# Editing a nanobody against a TerB family protein

The target is a TerB family tellurite resistance protein from a Sphingobacteriaceae bacterium.

Target sequence: MFRKDYLQRQFEEFGKVLATILGFKKSGDMQSFENEIEKAVKTFTALELDALLKMDLESFEKMVKHNETLRPDQIKILADLFYERSFVFDKQEQAEDMKDMLSRAYFLYKRYTQELTANEFNLEVNYRLQMITEIIHQPNLQ

Starting nanobody, numbered sequentially rather than by an antibody scheme: DVQLQASGGGSVQAGGSLRLSCVASQNISDFYLVGWYRQVPGSQRERVALIAGRVIYYAGSVEGRFTISRDNAKNSIYLQMNNLKPEDSAVYYCRAMDYGPYWGQGTQVTVSS

In silico complex, binder last:
């Protein structure tokens, strides 16, 4: 198997899965949305979503920073899934749950950018990092 | 490029109200994040109110007094400011995010005691 063909196939496979996940979100089928995210985490990263969600935020950040087994594409896939999952918290009383999930996506996206060479700048990821920062980091006016 | 035009500032006595408006040059329905920020001279620009999808975040000092809203049909973002205090005096900036942050030109709010 040539490395280029494998990566192209992985990109195409995840693209289809993400489209399915977004379709369930748009239609409001949140059970199928959650099930597909759980399956995608396992399929593409061999990790268990429930195990990742049980980690507190500090433990999750340490795991992401020190992980040596995930490839950069797998880190990006996991970040995308956590990013999309964060927006299921769409009621005002869930604002802190949304922030927690976005913080997890943030740690994964930051790690992903550290795996890029100088010529691999990813505008989408950089944009998402900025947007997440606006939501989770703010000064108070006193 | 998206251009944002902020208006509705002015001078008001403490306890008064103002409504800020920000009109975008393009359709803002796809912008996940829109908001209002403020800055006094010599300070960092600070978030006042933010809409992230359907979730709204307020600075603690304005919660209960200010209301952010958006009207996608009018490409507009609003900030209703009630029970204004002298501490609310600042230049107010609107923001929308797509591929990068877009800022409006500021509108001055001055609250006298």
């Amino acid at each position: 198997m040539f490395r280029k063909d494998y990566l192209q196939r992985q990109f195409e496979e995840f693209g289809k899965v993400l489209a399915t996940i977004l379709g369930f979100k748009k239609s409001g089928d949140m059970q199928s949305f959650e099930n597909e995210i759980e399956k995608a985490v396992k399929t593409f990263t061999a990790l268990e979503l429930d195990a990742l969600l049980k980690m507190d935020l500090e433990s999750f950040e340490k795991m992401v920073k020190h992980n040596e087994t995930l490839r950069p594409d797998q880190i990006k896939i996991l970040a995308d899934l956590f990013y999309e999952r964060s927006f299921v918290f769409d009621k005002q009383e869930q604002a802190e749950d949304m922030k927690d999930m976005l913080s997890r996506a943030y740690f994964l996206y930051k790690r992903y950018t550290q795996e890029l060479t100088a010529n691999e700048f990813n505008l989408e990821v950089n944009y998402r990092l900025q947007m997440i920062t606006e939501i989770i980091h703010q000064p108070n006016l006193q | 490029d998206v251009q944002l035009q902020a208006s509705g500032g002015g001078s008001v006595q403490a306890g008064g109200s103002l409504r800020l408006s920000c009109v975008a040059s393009q359709n803002i329905s796809d912008f996940y994040l829109v908001g209002w920020y403020r800055q006094v001279p010599g300070s960092q620009r600070e978030r006042v109110a933010l809409i992230a999808g359907r979730v709204i975040y307020y600075a603690g000092s304005v919660e209960g007094r200010f209301t952010i809203s958006r009207d996608n049909a009018k490409n507009s973002i609003y900030l209703q400011m009630n029970n204004l205090k002298p501490e609310d005096s600042a230049v107010y900036y609107c923001r929308a995010m797509d591929y990068g942050p877009y800022w409006g030109q500021g509108t001055q709010v001055t609250v006298s005691s």

Every structure and binding effect here is computed, not measured.

## Trial 1: L33F and R95T

Problem: The binder's L33, in CDR1, rests against target M131 and I135, while its R95, in CDR3, grazes target E134. What is the net effect of L33F with R95T?

Solution: A large predicted loss in binding, so the starting design remains the current lead. No reliable pose emerges. Phenylalanine may crowd the hydrophobic patch, but either edit could be responsible.

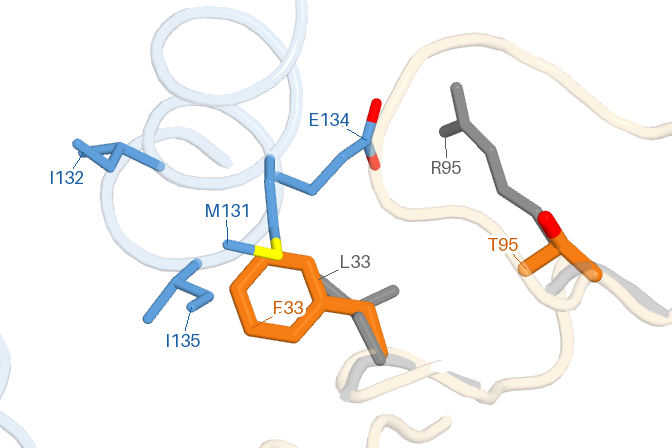
L33F and R95T laid onto the earlier pose near target M131, E134 and I135, with old side chains gray, new ones orange and target residues blue. In every panel, a dashed line is a polar contact in that particular model; the text follows the consensus of the predictions, so the two can differ.

## Trial 2: M97P

Problem: In CDR3, M97 lies against target Y127 and M131, and its backbone hydrogen-bonds to Y127. Would M97P make the binder better?

Solution: Probably not; it looks far worse and is dropped. The binder's placement becomes uncertain. Proline lacks methionine's reach and constrains the backbone, which could disrupt both kinds of contact.

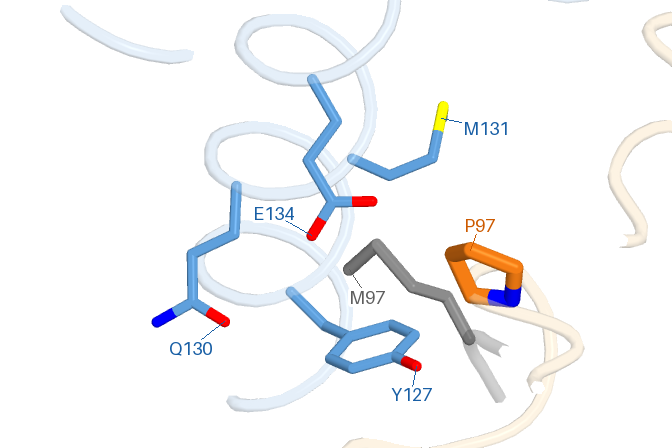
M97P beside target Y127, Q130 and M131.

## Trial 3: Y57P and D98K

Problem: In CDR2, Y57 touches target A95, K99 and I135 and hydrogen-bonds to A95's backbone. The backbone of binder D98 bonds to target Y127. What do Y57P and D98K do to binding?

Solution: They are predicted to impair it, and neither is kept. With no dependable pose, a proline-distorted CDR2 and a charge reversal in CDR3 are both plausible causes.

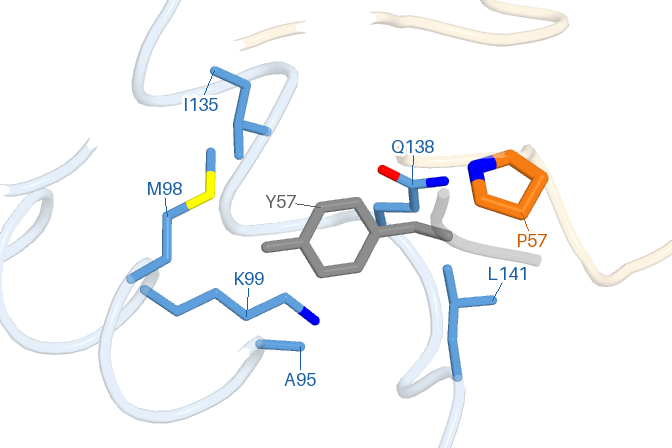
Y57P near target A95, K99 and I135.

## Trial 4: V55M

Problem: CDR2's V55 nestles against target D90, A95 and M98. Suppose we swap in V55M: is that an upgrade?

Solution: No, a predicted downgrade, so valine stays. The complex cannot be modelled confidently, but a long, flexible side chain may fit here less well than a compact, branched one.

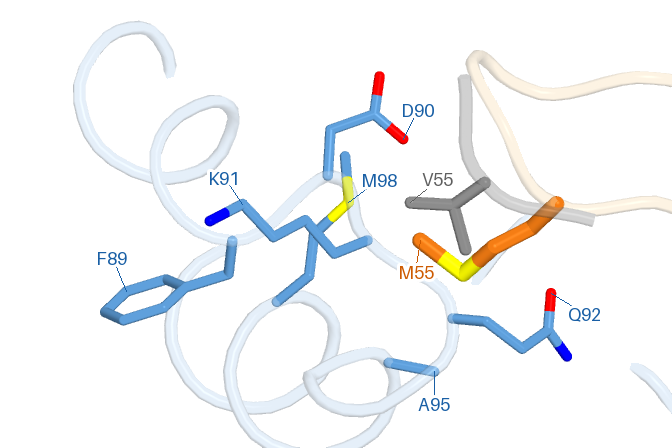
V55M among target D90, A95 and M98.

## Trial 5: Y32F and R95L

Problem: CDR1's Y32 leans on target F87, and binder R95 brushes target E134. What is the net effect of Y32F plus R95L?

Solution: A large loss in computed binding, with no trustworthy pose, and the current lead stands. The binder gives up a hydroxyl and a positive charge together, so their costs cannot be separated.

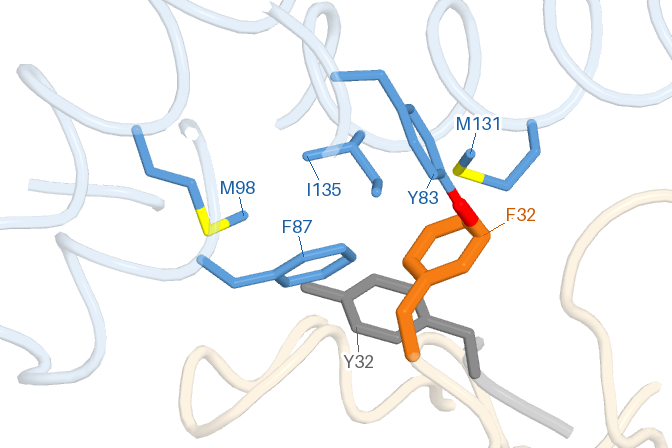
Y32F near target Y83, F87 and M131.

## Trial 6: I56P and Y99F

Problem: The backbone of CDR2's I56 hydrogen-bonds to target Q92, while CDR3's Y99 skims target Y127. Would I56P with Y99F improve the binder?

Solution: Probably not; it looks much worse and is set aside. No clear pose is found. Proline has no backbone NH and might break the Q92 bond, though Y99F could also contribute.

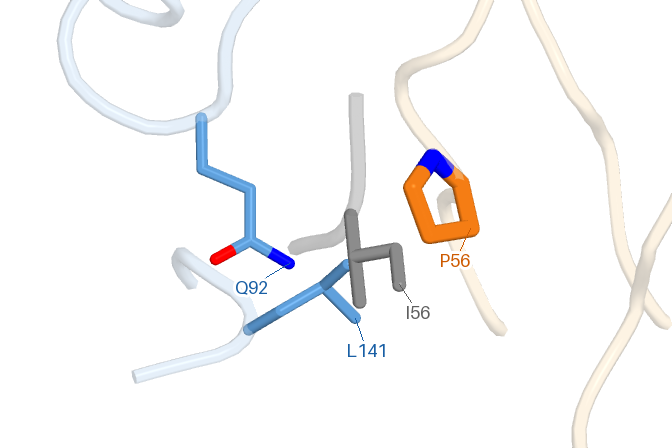
I56P with target Q92 and L141.

## Trial 7: L50D and G100S

Problem: CDR2's L50 sits against target E134, and CDR3's G100 only just reaches target Y127. How do L50D and G100S affect binding?

Solution: They sharply impair predicted binding and are discarded. The pose is unresolved. Aspartate may repel the target's glutamate, or losing glycine may strain the loop.

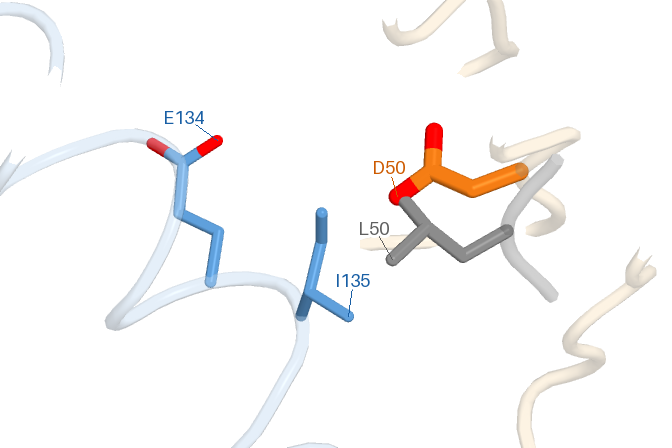
L50D next to target E134 and I135.

## Trial 8: Y32L

Problem: Binder Y32 contacts the ring of target F87. Would Y32L, on its own, be an upgrade?

Solution: No, a steep predicted downgrade, and tyrosine stays. There is no convincing pose to inspect, but hydrophobicity alone seems insufficient here. Leucine may have an unsuitable reach or shape.

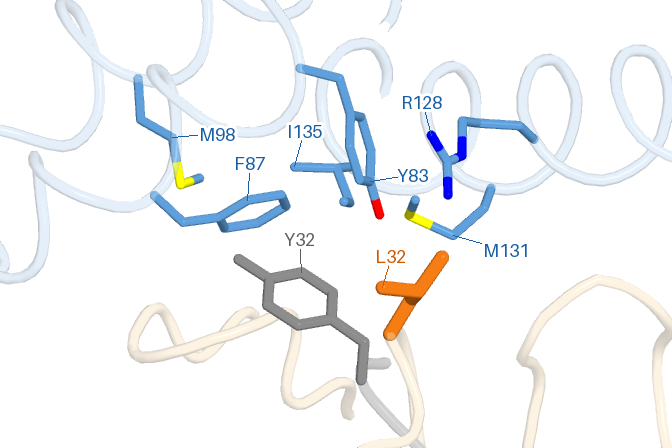
Y32L near target Y83, F87 and M131.

## Trial 9: V55I and Y99N

Problem: Binder V55 meets target D90, A95 and M98, and binder Y99 lightly touches target Y127. What is the net effect of V55I with Y99N?

Solution: A net gain in predicted binding, making this the current lead. I55 keeps valine's partners and adds target K91 and Q92, while N99 still only grazes Y127. Unlike methionine, isoleucine adds bulk while preserving valine's branching near the backbone. That may improve the fit, although Y99N could share the credit.

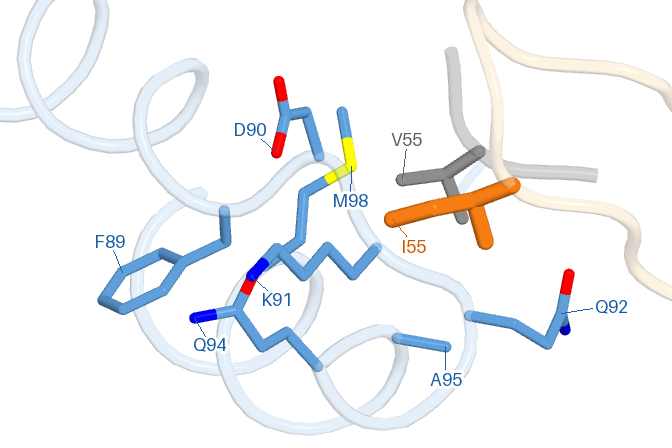
V55I among target D90, K91, Q92, A95 and M98.

## Trial 10: Y32K

Problem: In the current lead, Y32 contacts target F87, M98 and M131. Would Y32K make the binder better?

Solution: Probably yes, by a wide margin, and the edit is carried forward. K32 lies along target Y83, F87 and M131 and forms a salt bridge with target E84. Lysine offers a hydrocarbon stem plus a charged tip that leucine and phenylalanine lack. That combination apparently outweighs the nearby positive charge of target K25.

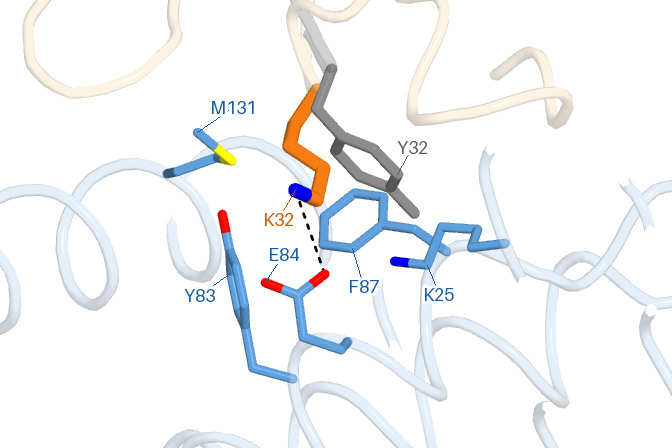
Y32K, with the old binder laid onto the new pose, near target K25, Y83, E84 and F87.

## Trial 11: R54K

Problem: CDR2's R54 rests on target D90. What does R54K do to binding?

Solution: It leaves predicted binding about unchanged, so arginine stays. K54 also meets D90, suggesting that either positive side chain suits this acidic spot. Binder R47 loses its salt bridge to target E134, and binder R95 its hydrogen bond to target Q130, at no evident net cost.

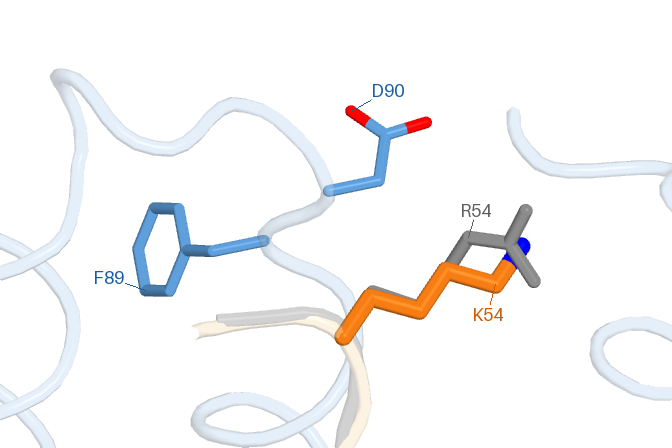
R54K beside target F89 and D90.

## Trial 12: R95Q

Problem: The current lead's R95 hydrogen-bonds to target Q130 and forms a salt bridge with target E134. Suppose we swap in R95Q: is that an upgrade?

Solution: No, more of a wash in the prediction, and it is not adopted. Q95 makes no consistent target contact, so arginine's bonds appear dispensable. The earlier losses with R95T and R95L may therefore reflect their partner edits or those particular replacements.

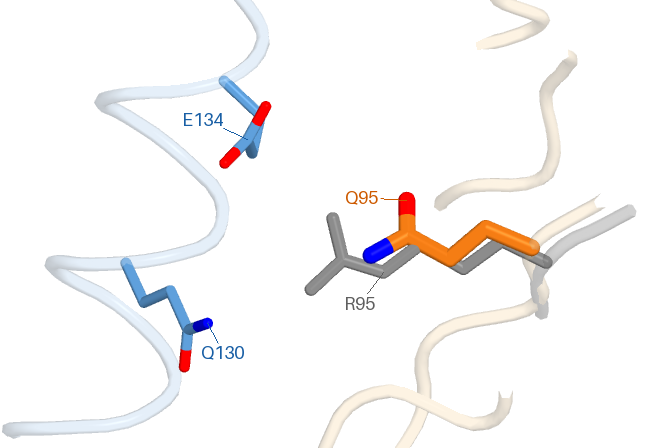
R95Q with target Q130 and E134.

## Trial 13: Y57L and P101S

Problem: Binder Y57 touches target A95, M98, K99 and I135 and bonds to A95's backbone. CDR3's P101 rests on target Y127. What is the net effect of Y57L with P101S?

Solution: A net gain in modelled binding, and both edits join the current lead. L57 retains only K99, and S101 still meets Y127. Elsewhere, binder R47, D98 and N99 gain hydrogen bonds to target Q138, Y83 and E124, respectively, though binder I55 and M97 lose some packing. Removing proline may let CDR3 settle differently, but neither edit is tested alone.

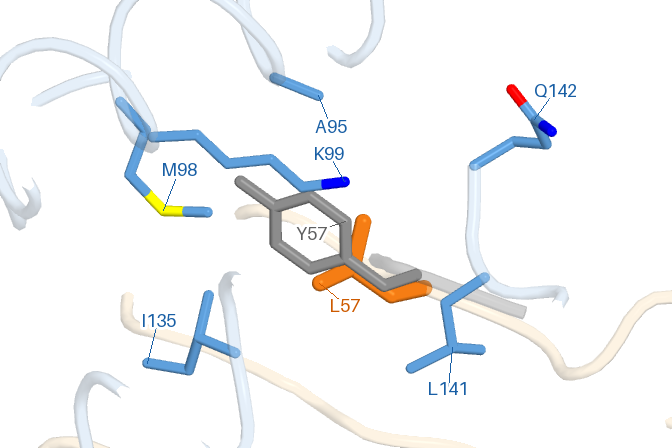
Y57L near target A95, M98, K99 and I135.

## Trial 14: L57S and N99R

Problem: Binder L57 leans on target K99, and binder N99 hydrogen-bonds to target E124 and R128. Would L57S with N99R improve the binder?

Solution: Probably not; it looks worse, and the current lead holds. S57 leaves K99 and merely brushes target Q138 and N140. R99 forms a salt bridge with E124 but sits close to positive R128. Lost packing, charge repulsion or both could explain the decline.

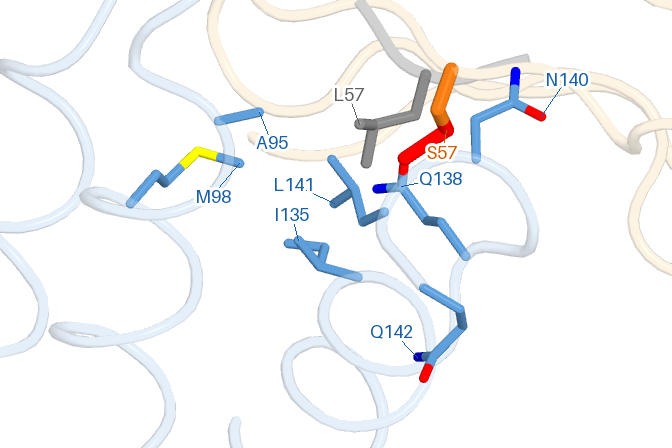
L57S near target A95, Q138 and N140.

## Trial 15: Y58F

Problem: CDR2's Y58 makes glancing contact with target N140 and L141. What does Y58F do to binding?

Solution: Expected binding is essentially unchanged, so tyrosine stays. F58 skims target Q138, P139 and N140, suggesting that the hydroxyl matters little at this edge.

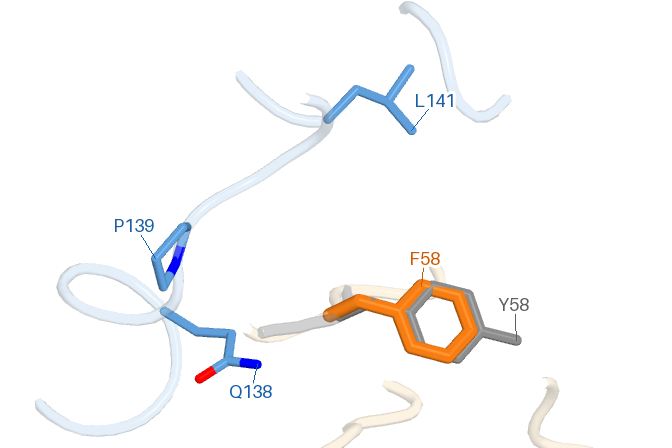
Y58F beside target Q138, P139 and L141.

## What this target wants

The best design carries Y32K, V55I, Y57L, Y99N and P101S. It is predicted to bind far better than the start, with a confidently modelled interface.

Final sequence: DVQLQASGGGSVQAGGSLRLSCVASQNISDFKLVGWYRQVPGSQRERVALIAGRIILYAGSVEGRFTISRDNAKNSIYLQMNNLKPEDSAVYYCRAMDNGSYWGQGTQVTVSS

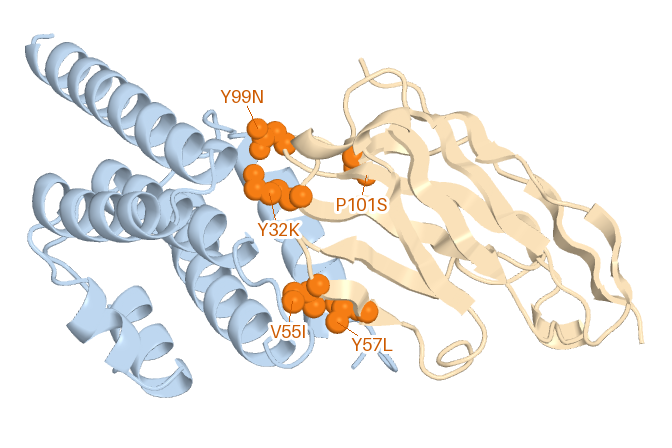
The final complex, with the target pale blue, the binder pale orange and side chains that differ from the start as orange spheres.

The predictions most clearly favor lysine at binder position 32, crossing target Y83, F87 and M131 to reach E84. Paired edits also support branched isoleucine at 55, leucine at 57, serine at 101 and neutral, polar asparagine at 99, which bonds to the target's oppositely charged E124 and R128.

The favored design keeps hydrophobic L33, A52 and M97 against the patch formed by target M98, M131 and I135. Its framework Y37 and R47 make polar contacts with target E134, and its I56 backbone bonds to target Q92. Lysine at binder position 54, phenylalanine at 58 and glutamine at 95 appear tolerated.

The predictions disfavor leucine at binder position 32, methionine at 55 and proline at 97. With less certainty, since each comes in a pair, they also argue against proline at 56 or 57, phenylalanine at 33, aspartate at 50, serine at 57 and arginine at 99.